Client: The site I want to cover mixes greasy side chains with glutamates, lysines and glutamines. How does a nanobody bury the first kind without stranding the others, which give up water when covered? The target is a helix-turn-helix transcriptional regulator from Carnobacterium.

Target sequence: MWLQIRKGVGAMNLISKLRKEQGISQKQLGKLLNVGQQCISSWENERTNPTPFQMQQMEELFKVKKEKIFSVIFYGKEREFKSEK

Starting nanobody: QVQLQESGGGLVQPGGSLRLSCAASGSISSDNNMGWYRQTPGNQRELVATIFSIGAKVYADSLKGRFTISRENAENTVYLQMNSLKPEDTAIYYCKYVYTSEDGDTYAYWGQGTQVTVSS

Predicted starting complex, target first:
Amino acid sequence: MWLQIRKGVGAMNLISKLRKEQGISQKQLGKLLNVGQQCISSWENERTNPTPFQMQQMEELFKVKKEKIFSVIFYGKEREFKSEK
Amino acid sequence: QVQLQESGGGLVQPGGSLRLSCAASGSISSDNNMGWYRQTPGNQRELVATIFSIGAKVYADSLKGRFTISRENAENTVYLQMNSLKPEDTAIYYCKYVYTSEDGDTYAYWGQGTQVTVSS
């Protein structure tokens, strides 16, 4: 088993993907979650982590399990990595 | 498989109102988000409004005061009430249906569009 790279880029959180599929900006998502646009950007780029309450808010908003949105937080960097054949 | 049926477009004078409707049918989920986009020739589609399954609404900043999105939960139908229409609102309006599974797999569907023309 190999890891892709040491940056921990095996799986990023899904905030940006989910947000873009809904067609909304970081600022608009921030308004929905009562945070600033830079806070959303910081979460999407994994500079900071949302609180457990904020993760729950995103689960309810997007209807995706928070453990799936934030798999690195919940499963750590030791989660299973599938190699290219 | 999701089918979207849009209606309510047409020709209106400046200052007038229109109400667009979009009904979703087929293999639909109650956990969907629906919204409206618009497109003018030579430009990309732009968001007009989105309503999430939990009722949260997002509007394009320039349109919030004139347009209102709503939905009928039991019928999977979304509406766009457009008031105080201006010639710059002339566009094809598209309905979008988005379902995201609990595992994060996202499925998006588009309607065929309905023309809104505001003659100056």

Consultant: It needs both a close fit and well-placed polar partners. Every structure and binding effect here is a computed estimate, not a measurement. Numbering runs sequentially along each chain, with no antibody scheme, and each variant is compared with the baseline, the best design so far.

Client: The binder's Phe52, in CDR2, rests against the target's Gln22, Leu32, Leu61 and Phe62, and its CDR3 Thr106 against Glu21. What does F52Y/T106A do to the strength of the complex?

Consultant: It is predicted to weaken it greatly. No reliable binding arrangement emerges, so contacts cannot tell us whether the added hydroxyl, the smaller side chain or their combination is responsible.

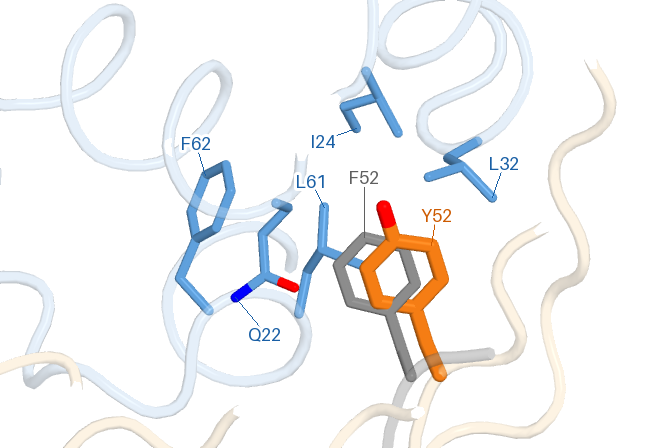
F52Y near the target's Gln22, Leu32, Leu61 and Phe62, with the old side chain gray, the new one orange and target residues blue. Here and below, any dashes link polar atoms that lie close in one sampled model; the description keeps to bonds found in a majority of the models.

Client: The binder's CDR2 Lys57 only grazes the target's Leu32, while Thr106 meets Glu21. Will K57T/T106S let it engage the target more strongly?

Consultant: No, about as strongly, by prediction. Both contacts persist, suggesting that the lysine's charge and the threonine's methyl contribute little here. The baseline stays.

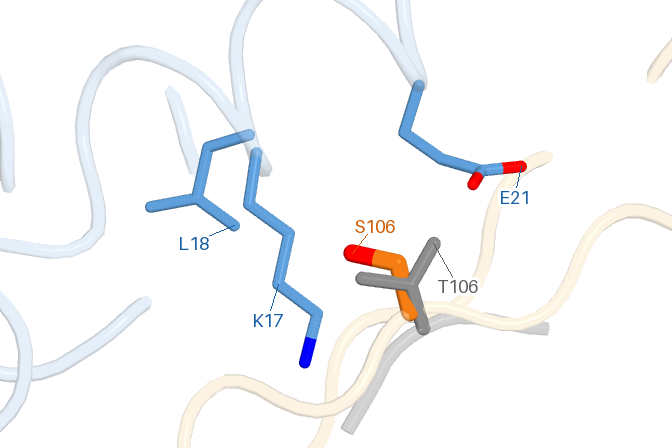
T106S beside the target's Lys17, Leu18 and Glu21.

Client: The binder's CDR1 Asp31 leans on the target's Lys63, and the backbone of its CDR2 Tyr59 hydrogen-bonds to Gln28. What happens to binding with D31G/Y59G?

Consultant: It probably deteriorates sharply, and the model finds no dependable placement. Glycine retains the backbone groups, but two glycines may leave these segments too flexible.

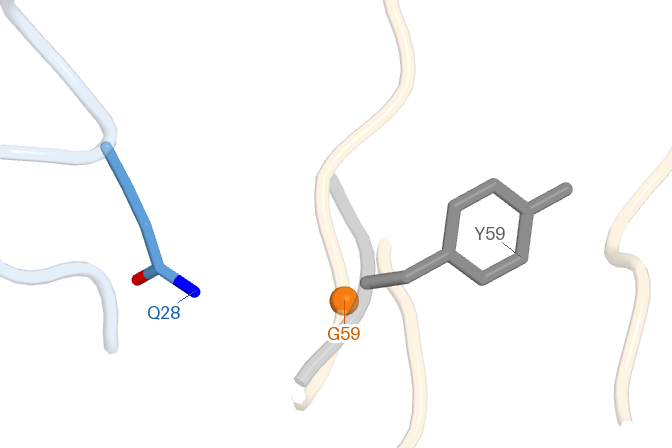
Y59G near the target's Gln28.

Client: In the binder's CDR3, Thr100 touches the target's Val64 and Thr106 touches Glu21. What does T100K/T106A do to the complex?

Consultant: It strengthens it greatly in the prediction, and this becomes the baseline. The binder shifts position. Its Lys100 forms a salt bridge with the target's Glu59 and lies along Lys63 and Val64, while Ala106 nestles against Lys63 and pairs with it backbone to backbone. In CDR1, Asp31 now makes a salt bridge with that same target lysine, and Asn33 trades its hydrogen bond to Gln22 for one to Leu61's backbone. Phe52 also leaves the target's Gln22.

Lysine plausibly suits this spot because its hydrocarbon stem covers a greasy surface while its tip reaches an acid. Neither swap is tested alone, though.

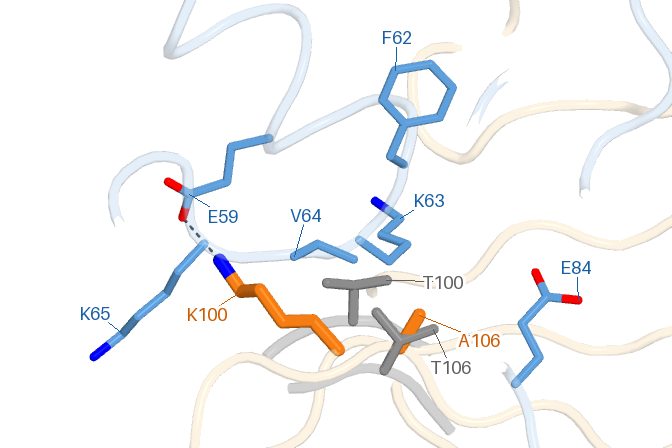
T100K/T106A near the target's Glu59, Lys63, Val64 and Lys65, with the old binder laid onto the new pose.

Client: Besides bonding to the target's Leu61, the binder's Asn33 touches Lys63, and its CDR3 Gly104 makes a backbone hydrogen bond with Lys65's backbone. Will N33E/G104D give stronger engagement?

Consultant: No, much weaker is the prediction, with no trustworthy arrangement. Glutamate cannot donate a hydrogen bond as asparagine's amide does, and aspartate may restrict a loop shape that glycine allows.

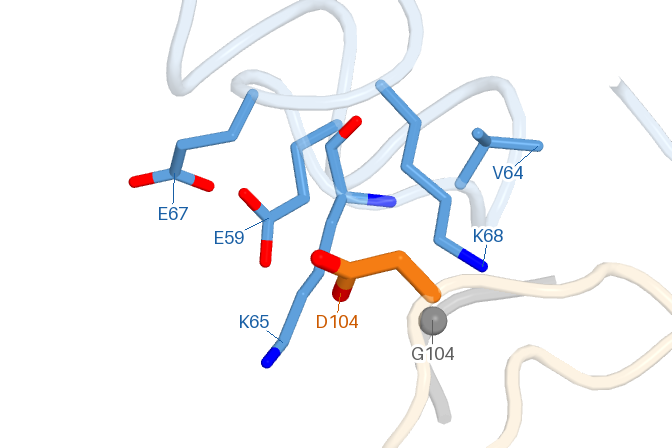
G104D on the earlier pose, near the target's Glu59, Lys65 and Lys68.

Client: The binder's Phe52 now contacts the target's Leu32 and Leu61. Its CDR3 Ala108 touches Glu84 and pairs with Lys85's backbone. What happens with F52W/A108S?

Consultant: Binding probably deteriorates badly, and the complex is left uncertain. Tryptophan may be too broad for the space by the leucines, although the serine's part is unknown.

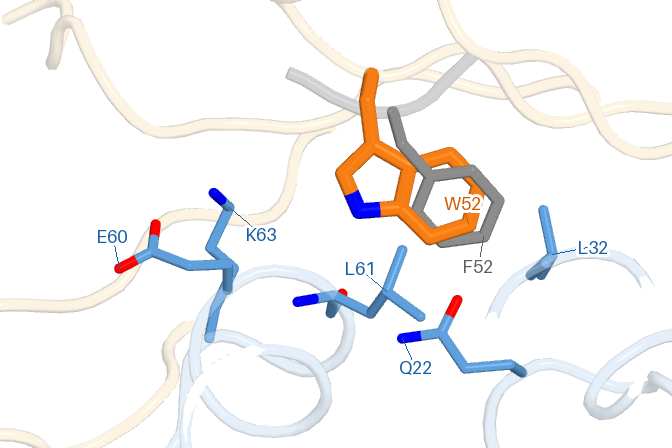
F52W on the earlier pose, near the target's Gln22, Leu32 and Leu61.

Client: The binder's CDR2 Ser53 hydrogen-bonds to the target's Lys63, and Gly104 pairs with Lys65. What does S53D/G104W do to the strength of the complex?

Consultant: It is expected to weaken it severely, leaving no credible placement. An acid beside a lysine sounds attractive, but it needs the right geometry, and the large indole could independently disturb CDR3.

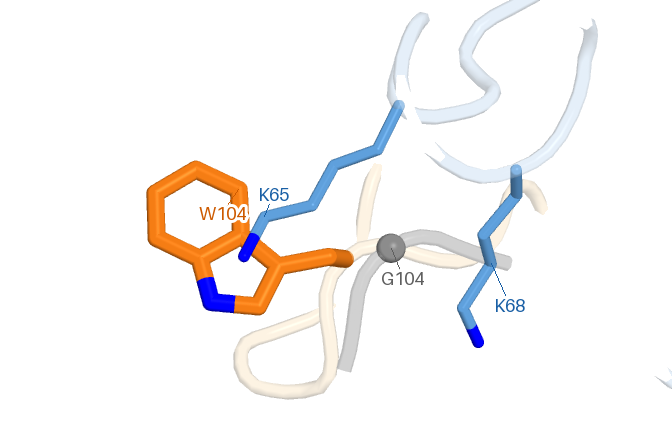
G104W on the earlier pose, near the target's Lys65 and Lys68.

Client: The binder's Asp31 holds the target's Lys63 by a salt bridge, and Asn33 bonds to Leu61's backbone. Will D31R/N33D make it engage more strongly?

Consultant: No, far less strongly in the model. The binder moves: Arg31 touches the target's Lys63 and bonds to its backbone, while Asp33 bonds to Gln22. The binder's Thr50 and Phe52 gain contacts, but it loses the bond from Ser53 to the target's Lys63, the salt bridge from Lys96 to Glu84 and Leu47's contact with Gly23. The new contacts apparently cannot replace charge pairing and the previous fit.

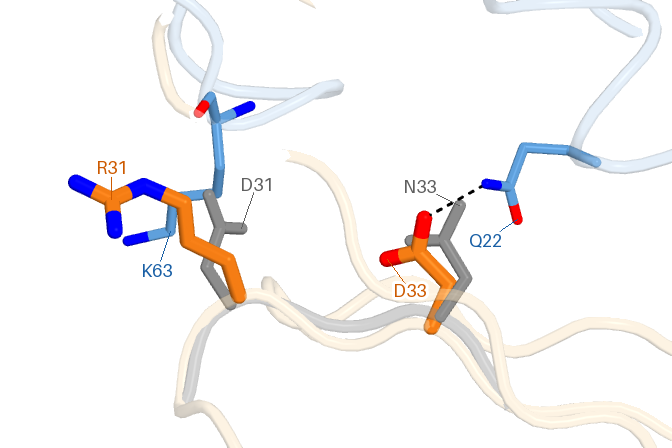
D31R/N33D near the target's Gln22 and Lys63, with the old binder laid onto the new pose.

Client: The binder's CDR2 Ala56 just brushes the target's Leu32, and Gly104 pairs with Lys65. What happens to binding with A56L/G104I?

Consultant: It probably deteriorates steeply, with no convincing complex. Acidic, aromatic and branched replacements for Gly104 have all fared poorly, which hints that the loop needs glycine, though each comes with a second swap.

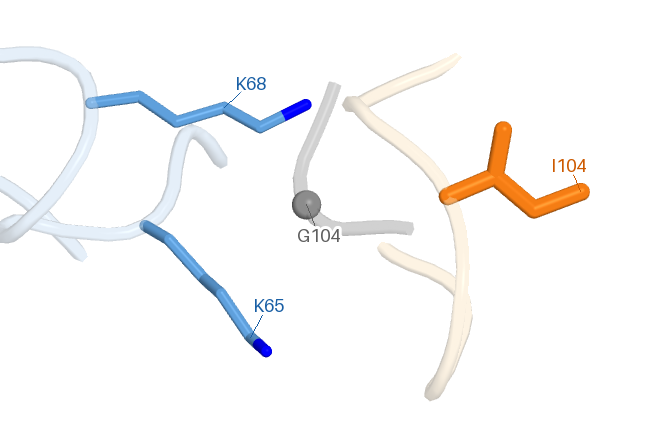
G104I on the earlier pose, near the target's Lys65 and Lys68.

Client: The binder's Phe52 sits against the target's Leu32 and Leu61, and its CDR3 Tyr99 hardly reaches Lys63. What does F52Y/Y99T do to the complex?

Consultant: It is predicted to strengthen it, giving a new baseline. Tyr52 keeps both leucine contacts and also touches and hydrogen-bonds to the target's Gln22. The binder's Thr99 stays peripheral, and Asp31 fits more snugly against the target's Lys63.

A ring with a polar tip seems suited to leucines bordered by an amide, although Y99T may contribute. F52Y also appears in the poorly rated F52Y/T106A, so its value likely depends on the surrounding sequence.

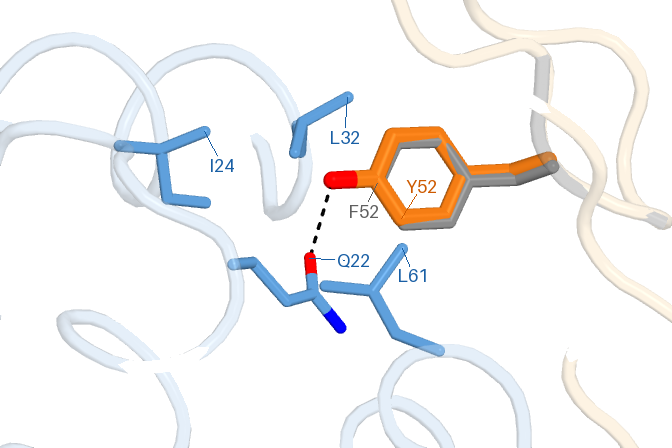
F52Y among the target's Gln22, Ile24, Leu32 and Leu61.

Client: The binder's Tyr52 now spans that glutamine and both leucines, while its CDR3 Tyr107 has no consistent target contact. Will Y52P/Y107W give stronger engagement?

Consultant: No, far weaker by prediction, with no settled placement. Proline removes the aromatic surface and hydroxyl and constrains the backbone, making it the likelier cause.

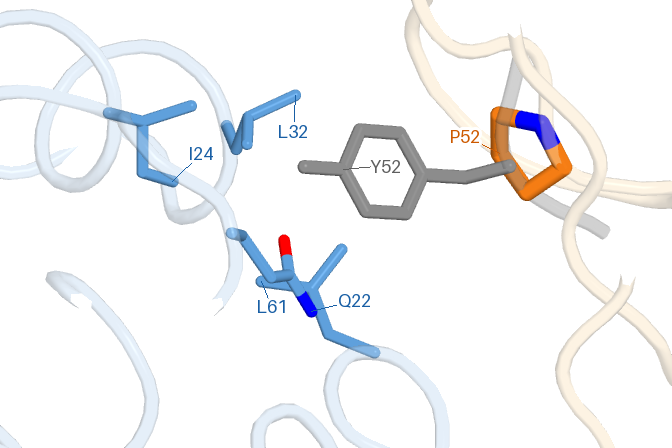
Y52P on the earlier pose, near the target's Gln22, Leu32 and Leu61.

Client: The binder's Ser53 bonds to the target's Lys63, and Ala56 skims Leu32. What happens with S53D/A56V?

Consultant: Binding probably deteriorates greatly, and no reliable arrangement appears. Both variants containing Asp53 fare badly, perhaps because the target's Glu60 is nearby, but valine could also crowd CDR2.

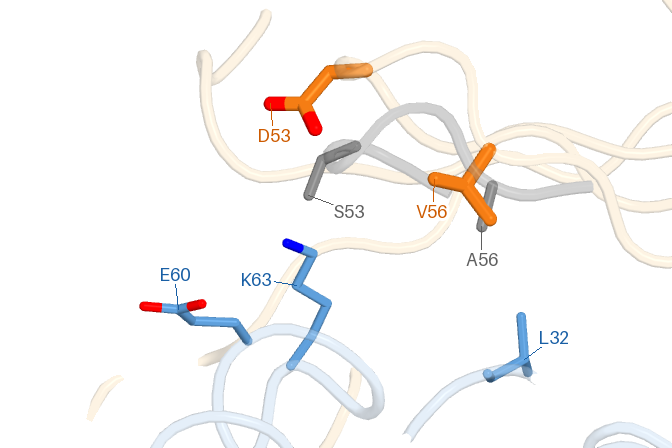
S53D/A56V on the earlier pose, near the target's Leu32, Glu60 and Lys63.

Client: The binder's Asp31 touches and charge-pairs with the target's Lys63, and its CDR2 Val58 lies against Ile24 and Gln28. What does D31R/V58A do to the complex?

Consultant: It weakens it in the prediction, though less drastically. Arg31 holds the target's Lys63 only through a backbone hydrogen bond, and Ala58 scarcely reaches Ile24 and Leu32. The binder's Tyr37 also loses its packing against the target's Gln22. New bonds to the target's Glu60 and Lys85 seem insufficient to offset the lost salt bridge and thinner hydrophobic cover.

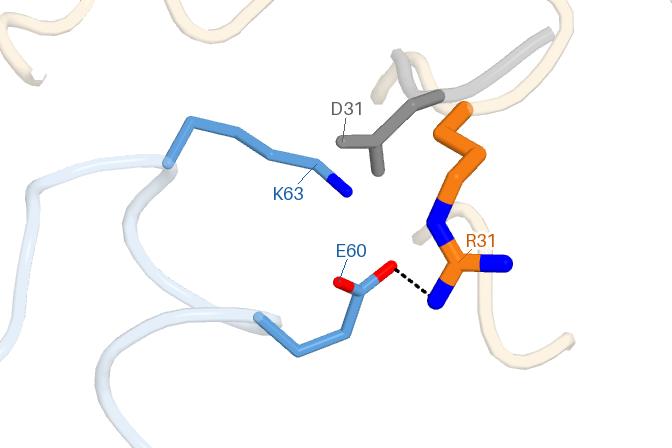
D31R near the target's Glu60 and Lys63.

Client: Starting from those same baseline contacts of Asp31 and Val58, will D31I/V58W let the binder engage more strongly?

Consultant: No, much less strongly, the model suggests, and it offers no dependable complex. Isoleucine cannot pair with a charge, and tryptophan may overfill valine's space.

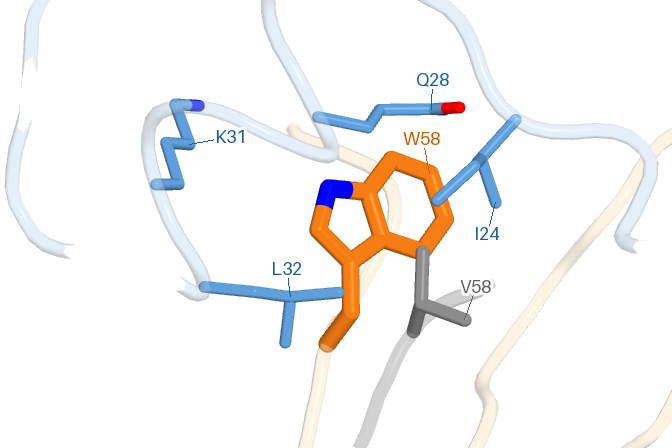
V58W near the target's Ile24, Gln28, Lys31 and Leu32.

Client: The binder's Ser53 bonds to the target's Lys63, and Lys100 pairs with Glu59 while covering Lys63 and Val64. What happens with S53Q/K100E?

Consultant: Binding probably deteriorates sharply, with the placement unresolved. Glu100 would face another acid, a plausible source of repulsion, and glutamine may be too long to reproduce serine's bond.

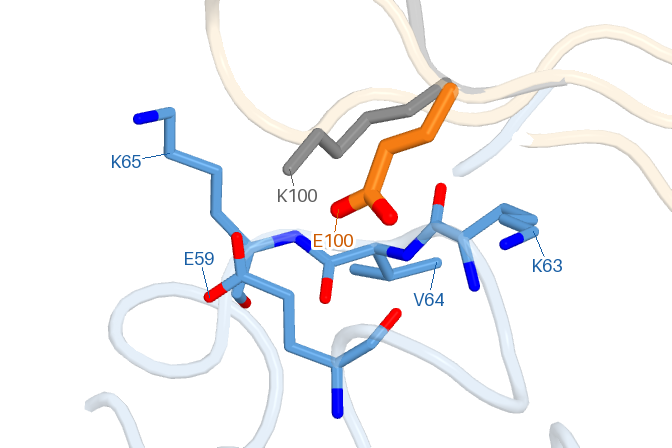
K100E on the earlier pose, near the target's Glu59, Lys63 and Val64.

Client: The binder's Tyr52 bonds to the target's Gln22, and Lys100 to Glu59. What does Y52F/K100E do to the complex?

Consultant: It is predicted to weaken it greatly, again without a credible arrangement. Phe52 is tolerated in the previous baseline, so the charge reversal is the stronger suspect.

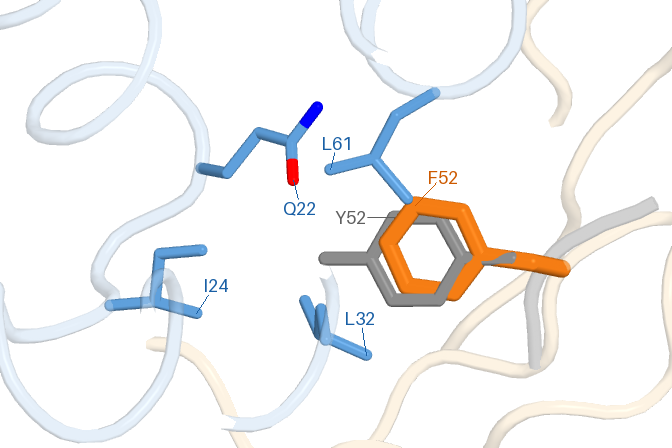
Y52F on the earlier pose, near the target's Gln22, Leu32 and Leu61.

Client: With the same two contacts at stake, will Y52F/K100T give stronger engagement?

Consultant: No, far weaker is expected, and the model cannot place the binder reliably. Threonine brings no repulsion, so simply losing lysine's reach and charge may matter. As with F52Y/T106A, the binder carries Thr100 alongside Ala106, suggesting that the alanine relies on Lys100.

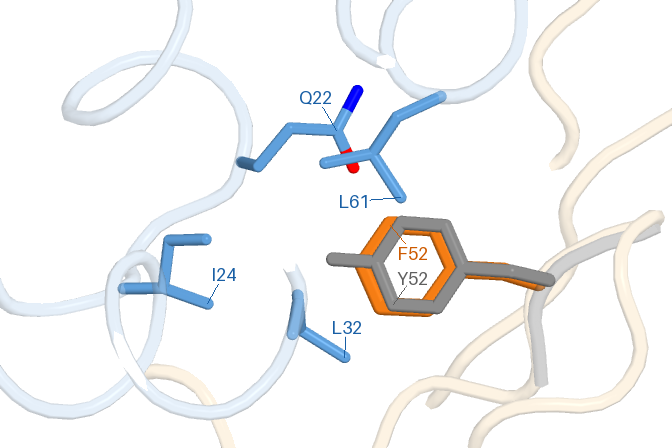
Y52F beside the target's Gln22, Ile24, Leu32 and Leu61.

Client: The binder's Asn33 contacts the target's Leu61 and Lys63, and Tyr52 covers Gln22, Leu32 and Leu61. What happens with N33G/Y52V?

Consultant: Binding probably deteriorates heavily, with no trustworthy complex. Both side chains shrink and lose their hydrogen-bonding groups, which could leave the area around the target's Leu61 poorly covered.

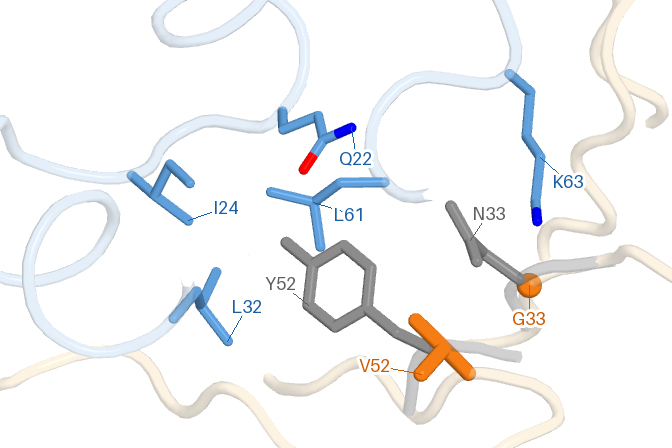
N33G/Y52V on the earlier pose, near the target's Gln22, Leu61 and Lys63.

Client: The binder's Asn33 bonds to the backbone of the target's Leu61, and Thr99 only grazes Lys63. What does N33L/T99I do to the complex?

Consultant: It weakens it greatly in the prediction, leaving the placement uncertain. Leucine is close to asparagine in size but cannot make that bond, so polarity may matter here, though Ile99 could share the blame.

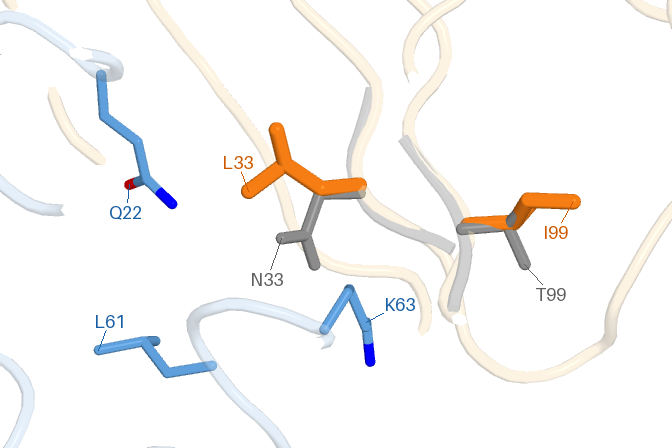
N33L/T99I on the earlier pose, near the target's Gln22, Leu61 and Lys63.

Client: Which design comes out best overall?

Consultant: The one carrying F52Y/Y99T/T100K/T106A. It is predicted to bind far better than the starting nanobody, with a confidently modelled interface.

Its sequence is: QVQLQESGGGLVQPGGSLRLSCAASGSISSDNNMGWYRQTPGNQRELVATIYSIGAKVYADSLKGRFTISRENAENTVYLQMNSLKPEDTAIYYCKYVTKSEDGDAYAYWGQGTQVTVSS

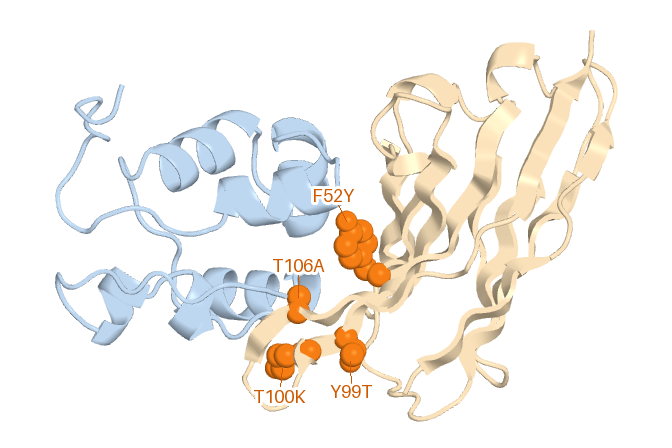
The whole final complex, with the target pale blue, the binder pale orange and side chains that differ from the start as orange spheres.

Client: So what does this target want from a binder?

Consultant: The predictions favor surrounding the target's Lys63 with the binder's Asp31 for charge pairing, Ser53 for a hydrogen bond, and Asn33, Val98 and Ala106 for close contact, with Asn33 also bonding to Leu61's backbone. They favor a long, positive side chain at binder position 100 to cross the target's Val64 and reach Glu59. In CDR3, Gly104 and Ala106 pair with the target's backbone, while Asp105 forms a salt bridge with its Lys68.

On the greasier side, they favor the binder's Tyr52 between the target's leucines and Gln22, given Lys100, and a medium hydrophobic residue such as Val58 against Ile24. The framework's Tyr37 and Leu47 add contacts with the target's Gln22 and Gly23.

They disfavor removing or reversing the charges at binder positions 31 and 100, replacing Asn33, Ser53 or Gly104, and putting tryptophan or a nonaromatic residue at 52. Because every swap comes paired with another, these preferences are inferences, firmest where several variants agree.